A phenylalanine sits midway along a strand near the end of our target, with small, mostly hydrophobic residues around it and a pair of aspartates nearby. The target is the sulfur carrier protein ThiS from an uncultured Shewanella species, and we began with an 86-residue minibinder. All the structures were generated by computer, and the effects on binding were predicted from them, never measured.

Target sequence: MMNENNILEKMIYFNDKAVNIQAQFTLMQLLKQQSIDPLSVALVVNQGVVPRSLWQTQVCQNEDRIDVFTVVAGG

Starting binder: SIPAEMALVKFTEAAVETKKAFKAEGRPVEKIILQVTVGEPIRLRETVIDPSGRVVFDHVAKAAGVGDLEAAKQEIIREARKAAAQ

Predicted structure:
């Protein structure tokens, strides 16, 4: 049964776990909600790599499958 | 840098395949760590850690230049599949 509080939310899968987010969350806002440093990760949405330049503008879609991998700075 | 970003994209693609390979073998994965070192050669290290904190895969592939990144990616995928099947 849907109620008004659910109209503004989406559910996505973050590292295979269901997470509720606001309907207009970007990938960057998702990382902040999960307390993940954006400089420390690579993101994959629905098996597609998403470059960092898109994270501030790409909105999470309902039922997106998002994988996060740890990136260690080289050098 | 453009080479580091290109390498990271290719190596993230390898990590997707690594996760799929471990899942297909019923082996749990807690974390996959990617390290790109830009240089001559470009070096990619992929490390897989299970939920107990054990390193279950750790491999370095090298690419002489950006034109060799696809081959390095495929090397990592091949080695990860072997490790998952152990």
């Amino acid at each position: 049964m849907m109620n008004e509080n659910n109209i503004l939310e989406k559910m996505i899968y973050f590292n295979d776990k269901a997470v509720n987010i606001q309907a207009q969350f970007t990938l960057m806002q998702l990382l902040k909600q999960q307390s993940i440093d954006p400089l420390s990760v690579a993101l994959v949405v629905n098996q597609g790599v998403v470059p960092r330049s898109l994270w501030q503008t790409q909105v999470c879609q309902n039922e997106d499958r998002i994988d996060v991998f740890t990136v260690v700075a080289g050098g | 840098s453009i080479p580091a970003e290109m390498a990271l994209v290719k190596f993230t693609e390898a990590a997707v395949e690594t996760k799929k390979a471990f899942k297909a073998e019923g082996r749990p994965v807690e974390k996959i760590i990617l390290q790109v070192t830009v240089g001559e050669p470009i070096r990619l290290r992929e490390t897989v850690i299970d939920p107990s904190g054990r390193v279950v895969f750790d491999h370095v592939a090298k690419a002489a230049g950006v034109g060799d990144l696809e081959a390095a990616k495929q090397e990592i995928i091949r080695e990860a599949r072997k490790a998952a099947a152990q």

That phenylalanine is Phe69. In the starting model, the binder's first strand ran alongside it, making backbone hydrogen bonds to target Thr70, Val72 and Gly74. The binder's first helix lay over Phe69 and the target's Ala42, Val44, Val49 and Val71. This design was our first lead.

## Trial 1: Leu8 and Leu34

We began with binder Leu8 to Val and Leu34 to Ala. Leu8 rested on target Val71, while Leu34 touched Phe69 and hydrogen-bonded through its backbone to Thr70 and Val72.

The variant was predicted to bind more weakly. Val8 still reached Val71 and Ala34 kept the backbone bonds, but binder positions 12 and 34 both lost Phe69. Thinner packing there may have outweighed new contacts with target Ala73 and Gly74.

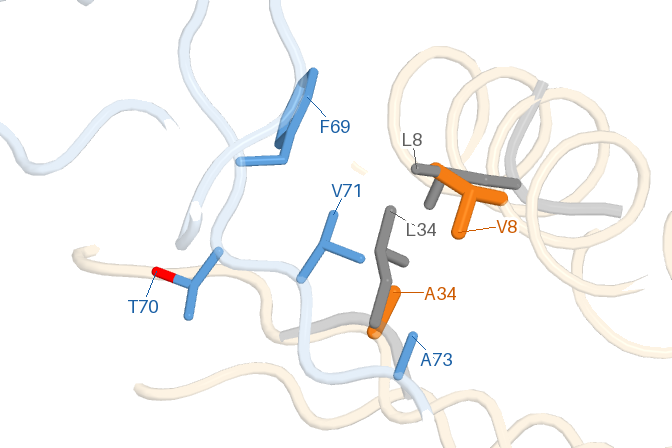
Leu34 to Ala and Leu8 to Val by target Phe69, Thr70, Val71 and Ala73, with old side chains gray, new ones orange and target residues blue. Here and below, any dashes link polar atoms that lie close in one sampled model; only those that persist from model to model count as bonds in the text.

## Trial 2: Glu13 and Leu34

Next came binder Glu13 to Asp and Leu34 to Asp. Glu13 only grazed target Val49, whereas Leu34 lay against Phe69.

This pair came out far behind in the prediction, with no reliable binding pose. A short, charged side chain is costly to bury beside an aromatic ring, which makes Asp34 a suspect, though Asp13 may have contributed.

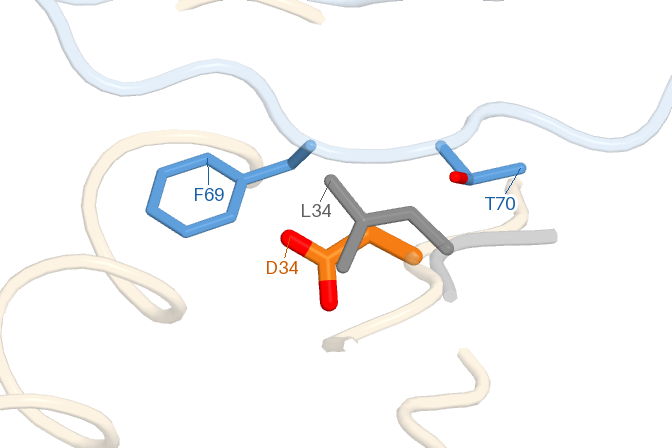
Leu34 to Asp, overlaid on the earlier pose, with target Phe69 and Thr70.

## Trial 3: Ile33 and Leu34

Here the binder took Ile33 to Leu and Leu34 to Gln. Ile33 touched target Thr70 and Val72, and Leu34 touched Phe69.

Predicted binding was much weaker. Leu33 kept only Thr70, and Gln34 held its backbone bonds but lost Phe69, as did binder Thr12. Pairing the strands apparently wasn't enough without good side-chain packing.

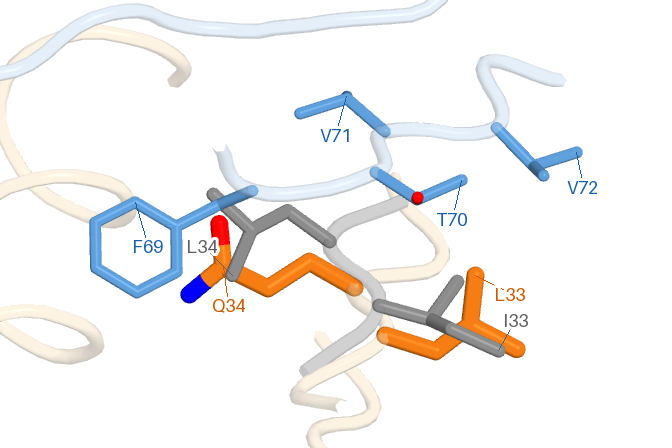
Leu34 to Gln and Ile33 to Leu beside target Phe69, Thr70, Val71 and Val72.

## Trial 4: Glu25 and Ala72

Now take Glu25 to Lys in the binder's first helix and Ala72 to Thr in its second. Neither original residue had a lasting contact with the target.

The variant came out ahead in the prediction and became the current lead, so both mutations were carried forward. The new residues had no stable hold on the target either, and the contacts don't explain the gain.

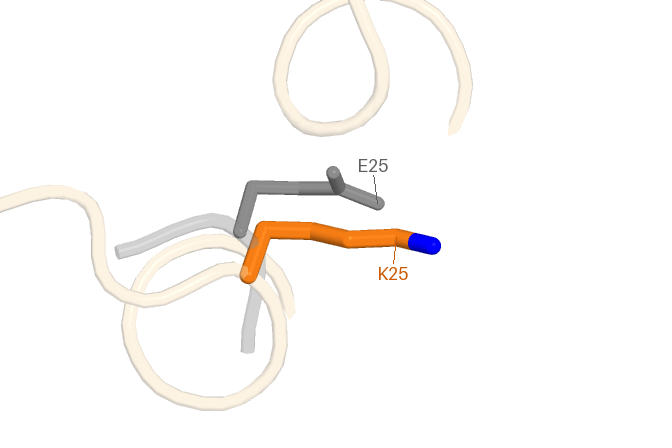
Glu25 to Lys, with no target residue near enough to draw.

## Trial 5: Ala15 and Lys31

On that lead we tried Ala15 to Trp and Lys31 to Thr. Ala15 sat against target Phe69, and Lys31 leaned on Thr70.

The design was predicted to bind far more weakly, and no convincing complex emerged. Tryptophan may simply not fit where a methyl group met the ring, although the loss of Lys31 could also matter.

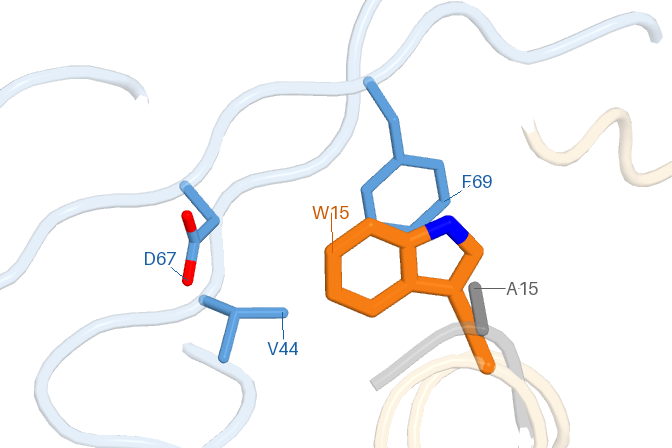
Ala15 to Trp near target Val44, Asp67 and Phe69.

## Trial 6: Ile33 and Gln35

This trial paired binder Ile33 to Leu with Gln35 to Met. In the current lead, Ile33 touched target Thr70 and Gln35 touched Val72.

The pair fell behind in the prediction. Both new residues kept the same partners, so the contacts offer little explanation. Leucine suits a strand less well than isoleucine, which branches next to the backbone, and that might be part of it.

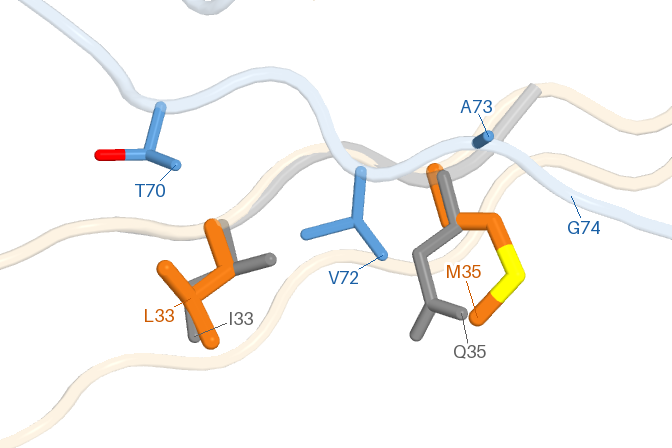
Gln35 to Met and Ile33 to Leu along target Thr70, Val72, Ala73 and Gly74.

## Trial 7: Ala4 and Ala15

Two binder alanines changed next, Ala4 to Val and Ala15 to Asp. Ala4 had no regular target partner, while Ala15 met Phe69.

The prediction put this variant far behind and gave it no dependable pose. Asp15 seems the likelier cause, since it would press a charge against a nonpolar ring.

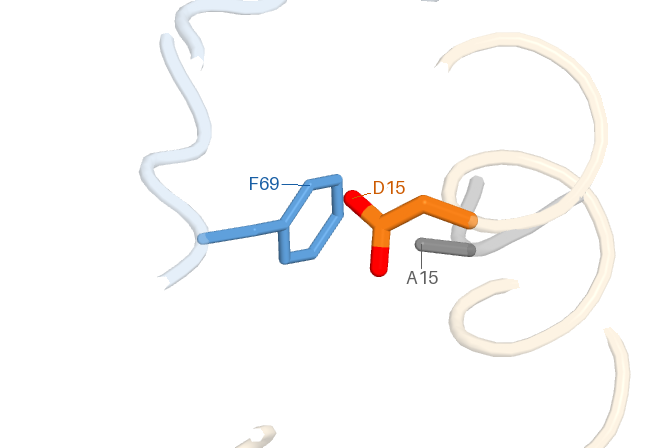
Ala15 to Asp, superimposed on the earlier pose, with target Phe69.

## Trial 8: Ala15 and Leu34

What about binder Ala15 to Phe with Leu34 to Phe? Ala15 touched target Phe69, and in the current lead Leu34's contacts were its backbone bonds to Thr70 and Val72.

Binding was predicted to be much weaker, with no trustworthy pose. Aromatic rings often pack well together, but two more of them probably overcrowded this spot.

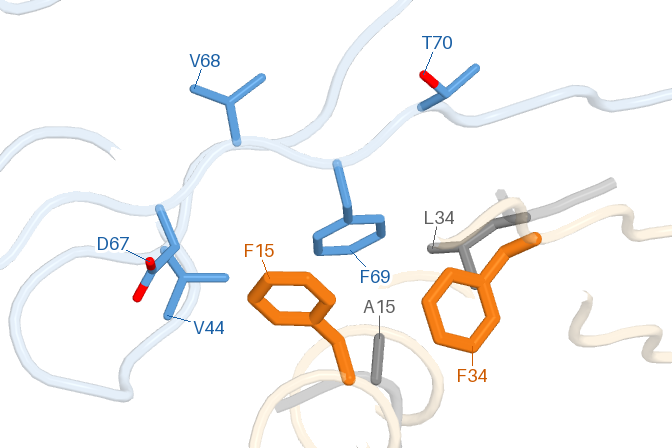
Leu34 to Phe and Ala15 to Phe among target Val44, Asp67, Val68, Phe69 and Thr70.

## Trial 9: Ala15 and Ile33

We then combined binder Ala15 to Gln with Ile33 to Phe, replacing residues that touched target Phe69 and Thr70, respectively.

This design landed far behind in the prediction, and its placement was uncertain. Aromatic, charged and now neutral polar replacements for Ala15 had all fared alike. Each came with another mutation, but all were larger than alanine, which suggests a shortage of room.

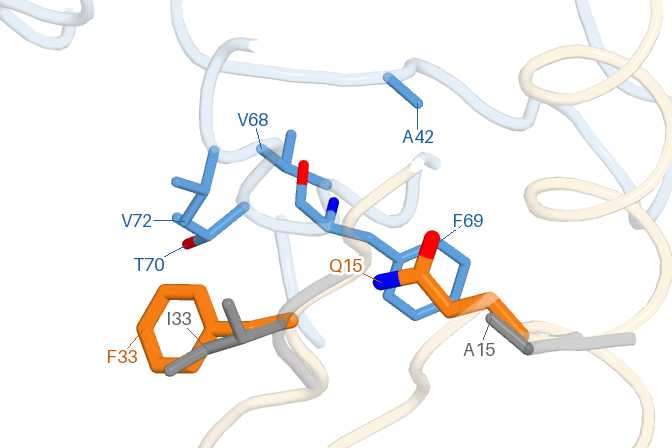
Ile33 to Phe and Ala15 to Gln, laid onto the earlier pose, with target Ala42, Val68, Phe69, Thr70 and Val72.

## Trial 10: Val16 and Gln35

The next binder mutations were Val16 to Ala and Gln35 to Glu. Val16 contacted target Val44, Gln47 and Phe69, and Gln35 lay on Val72.

The variant was predicted to bind more tightly and took over as the current lead, keeping both mutations. Ala16 retained Val44 and Phe69 but gave up Gln47, while Glu35 shifted to Gly74. Alanine favors helices more than valine does and may have let this one sit more comfortably, but we can't divide the credit.

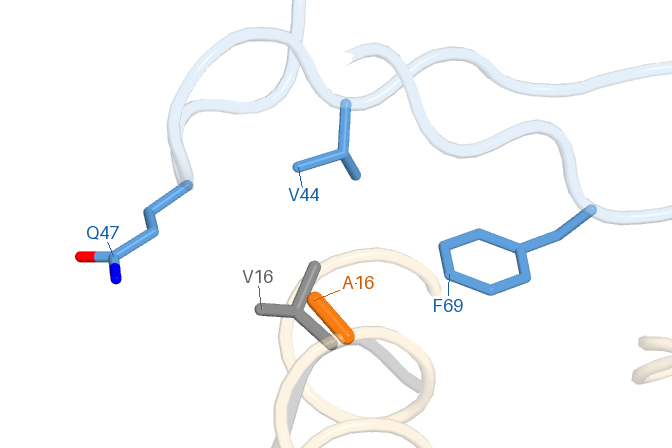
Val16 to Ala facing target Val44, Gln47 and Phe69.

## Trial 11: Glu46 and Arg78

We moved to Glu46 to Ile on the binder's second strand and Arg78 to Glu on its second helix. Neither position consistently touched the target.

The variant came out about level in the prediction, and the lead stayed. Both replacements also remained clear of the interface, which probably explains why such different chemistry mattered so little.

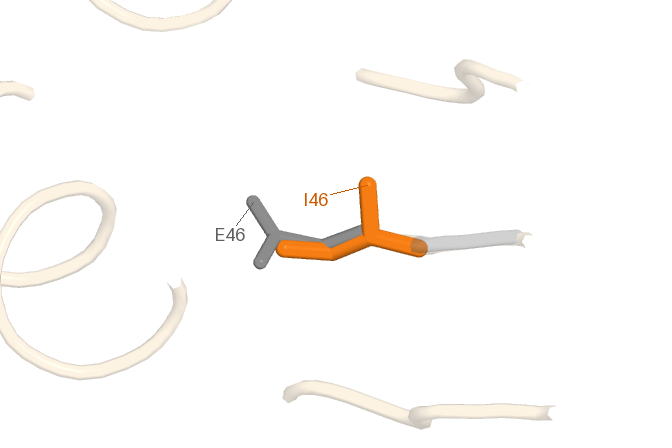
Glu46 to Ile, with no target residue within drawing range.

## Trial 12: Ile33 and Leu34

Back on the binder's first strand, we made Ile33 to Leu and Leu34 to Tyr. Ile33 touched target Thr70, and Leu34 made backbone bonds to Thr70 and Val72.

The design was predicted to bind far more weakly. Tyr34 gained contacts with target Ala42, Phe69 and Val71, and Leu33 added Val72. However, binder Thr12 lost Phe69, and binder Val36 lost its backbone bond to Val72. The bulky ring may have made its own contacts by displacing its neighbors.

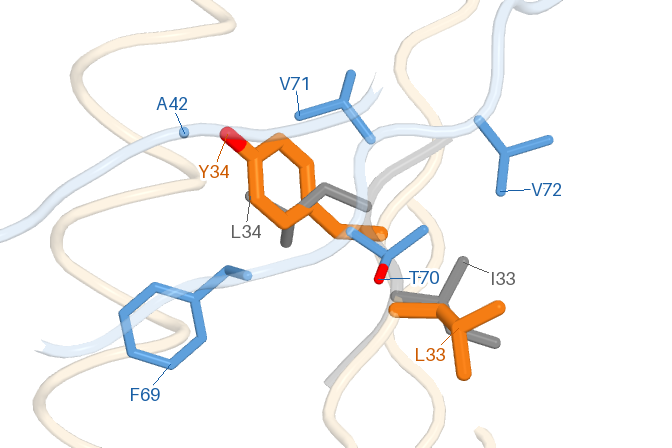
Leu34 to Tyr and Ile33 to Leu with target Ala42, Phe69, Thr70, Val71 and Val72.

## Trial 13: Ile33 and Glu46

Binder Ile33 to Thr came next, together with Glu46 to Ile. Ile33 rested on target Thr70, while Glu46 had no steady partner there.

Predicted binding was essentially unchanged, so we kept the current lead. Thr33 still met Thr70, and Ile46 stayed off the target. Threonine branches as isoleucine does, unlike leucine or phenylalanine, hinting that shape matters more than hydrophobicity here.

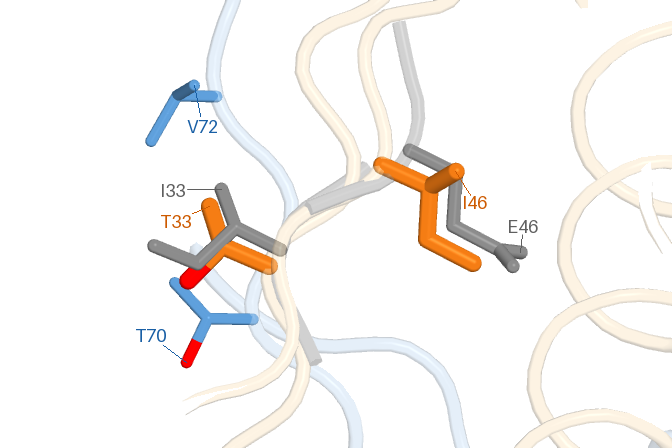
Ile33 to Thr and Glu46 to Ile, shown with target Thr70 and Val72.

## Trial 14: Lys19 and Lys23

Consider binder Lys19 to Trp and Lys23 to Gln. Lys19 formed salt bridges with target Asp16 and Asp67 and lay against Asp67 and Phe69. Lys23 also paired with Asp16.

The variant came out far behind in the prediction. Trp19 kept only Phe69, Gln23 just brushed Asp16, and binder Thr12 lost Phe69. Neutral side chains can't form those salt bridges, and their loss is the likely reason.

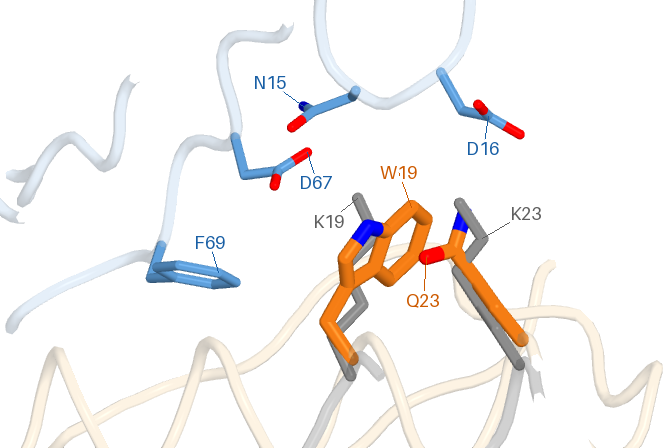
Lys19 to Trp and Lys23 to Gln opposite target Asn15, Asp16, Asp67 and Phe69.

## Trial 15: Glu13 and Ala16

Here we shortened two binder residues, Glu13 to Asp and Ala16 to Gly. Glu13 skimmed target Val49, and Ala16 nestled against Val44 and Phe69.

Much weaker binding was predicted, without a credible pose. Glycine removes the methyl group that did the packing, and both replacements tend to destabilize helices. Asp13 also appeared in trial 2, so we can't blame glycine alone.

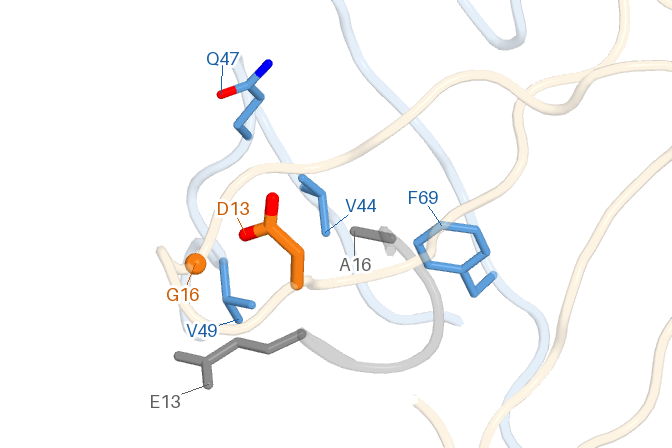
Ala16 to Gly and Glu13 to Asp, overlaid on the earlier pose, with target Val44, Gln47, Val49 and Phe69.

## Trial 16: Ala16 and Leu34

This trial joined binder Ala16 to Val with Leu34 to Glu. Ala16 touched target Val44 and Phe69, and Leu34's backbone paired with Thr70 and Val72.

The variant was predicted to bind more weakly. Val16 regained target Gln47, binder Lys20 hydrogen-bonded to that same residue, and Glu34 kept the backbone bonds. The cost may have come from a charge in hydrophobic surroundings, the return of valine, or both.

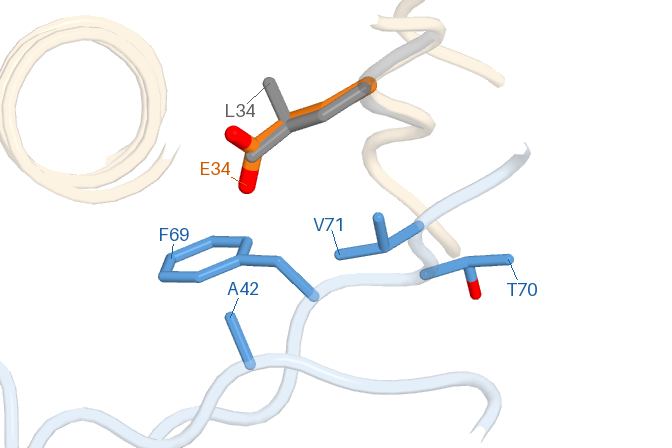
Leu34 to Glu near target Ala42, Phe69, Thr70 and Val71.

## What ThiS asks of a binder

The best design was the one from trial 10, carrying Val16 to Ala, Glu25 to Lys, Gln35 to Glu and Ala72 to Thr. It was predicted to bind far more tightly than the start, with a confidently modelled interface.

Final binder: SIPAEMALVKFTEAAAETKKAFKAKGRPVEKIILEVTVGEPIRLRETVIDPSGRVVFDHVAKAAGVGDLEATKQEIIREARKAAAQ

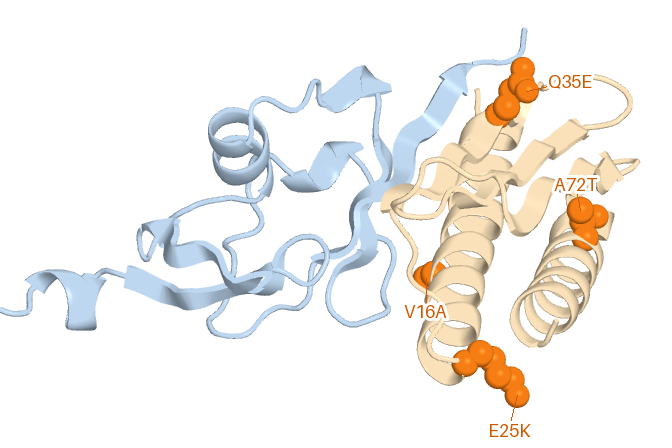
The final complex, with the target pale blue, the binder pale orange and the changed side chains as orange spheres.

So what did the predictions favor? They favored a binder strand whose backbone, at positions 32, 34 and 36, paired with target Thr70, Val72 and Gly74. Leucine suited position 34, where every variant with a smaller, polar, charged or aromatic residue fell behind. Position 33 did best with isoleucine or threonine.

On the binder's helix, they favored compact side chains around target Phe69, namely Thr12, Ala15 and Ala16, with Leu8 and Val9 covering target Val71 and Val49. At the edge of that patch, they favored lysines at binder positions 19 and 23, facing the target's aspartates.

Since mutations always came in pairs, these preferences are inferences. Still, the predictions argued against enlarging binder Ala15, putting glycine at 16 or aspartate at 13, stripping away those lysines, and forcing extra rings or acidic groups against Phe69.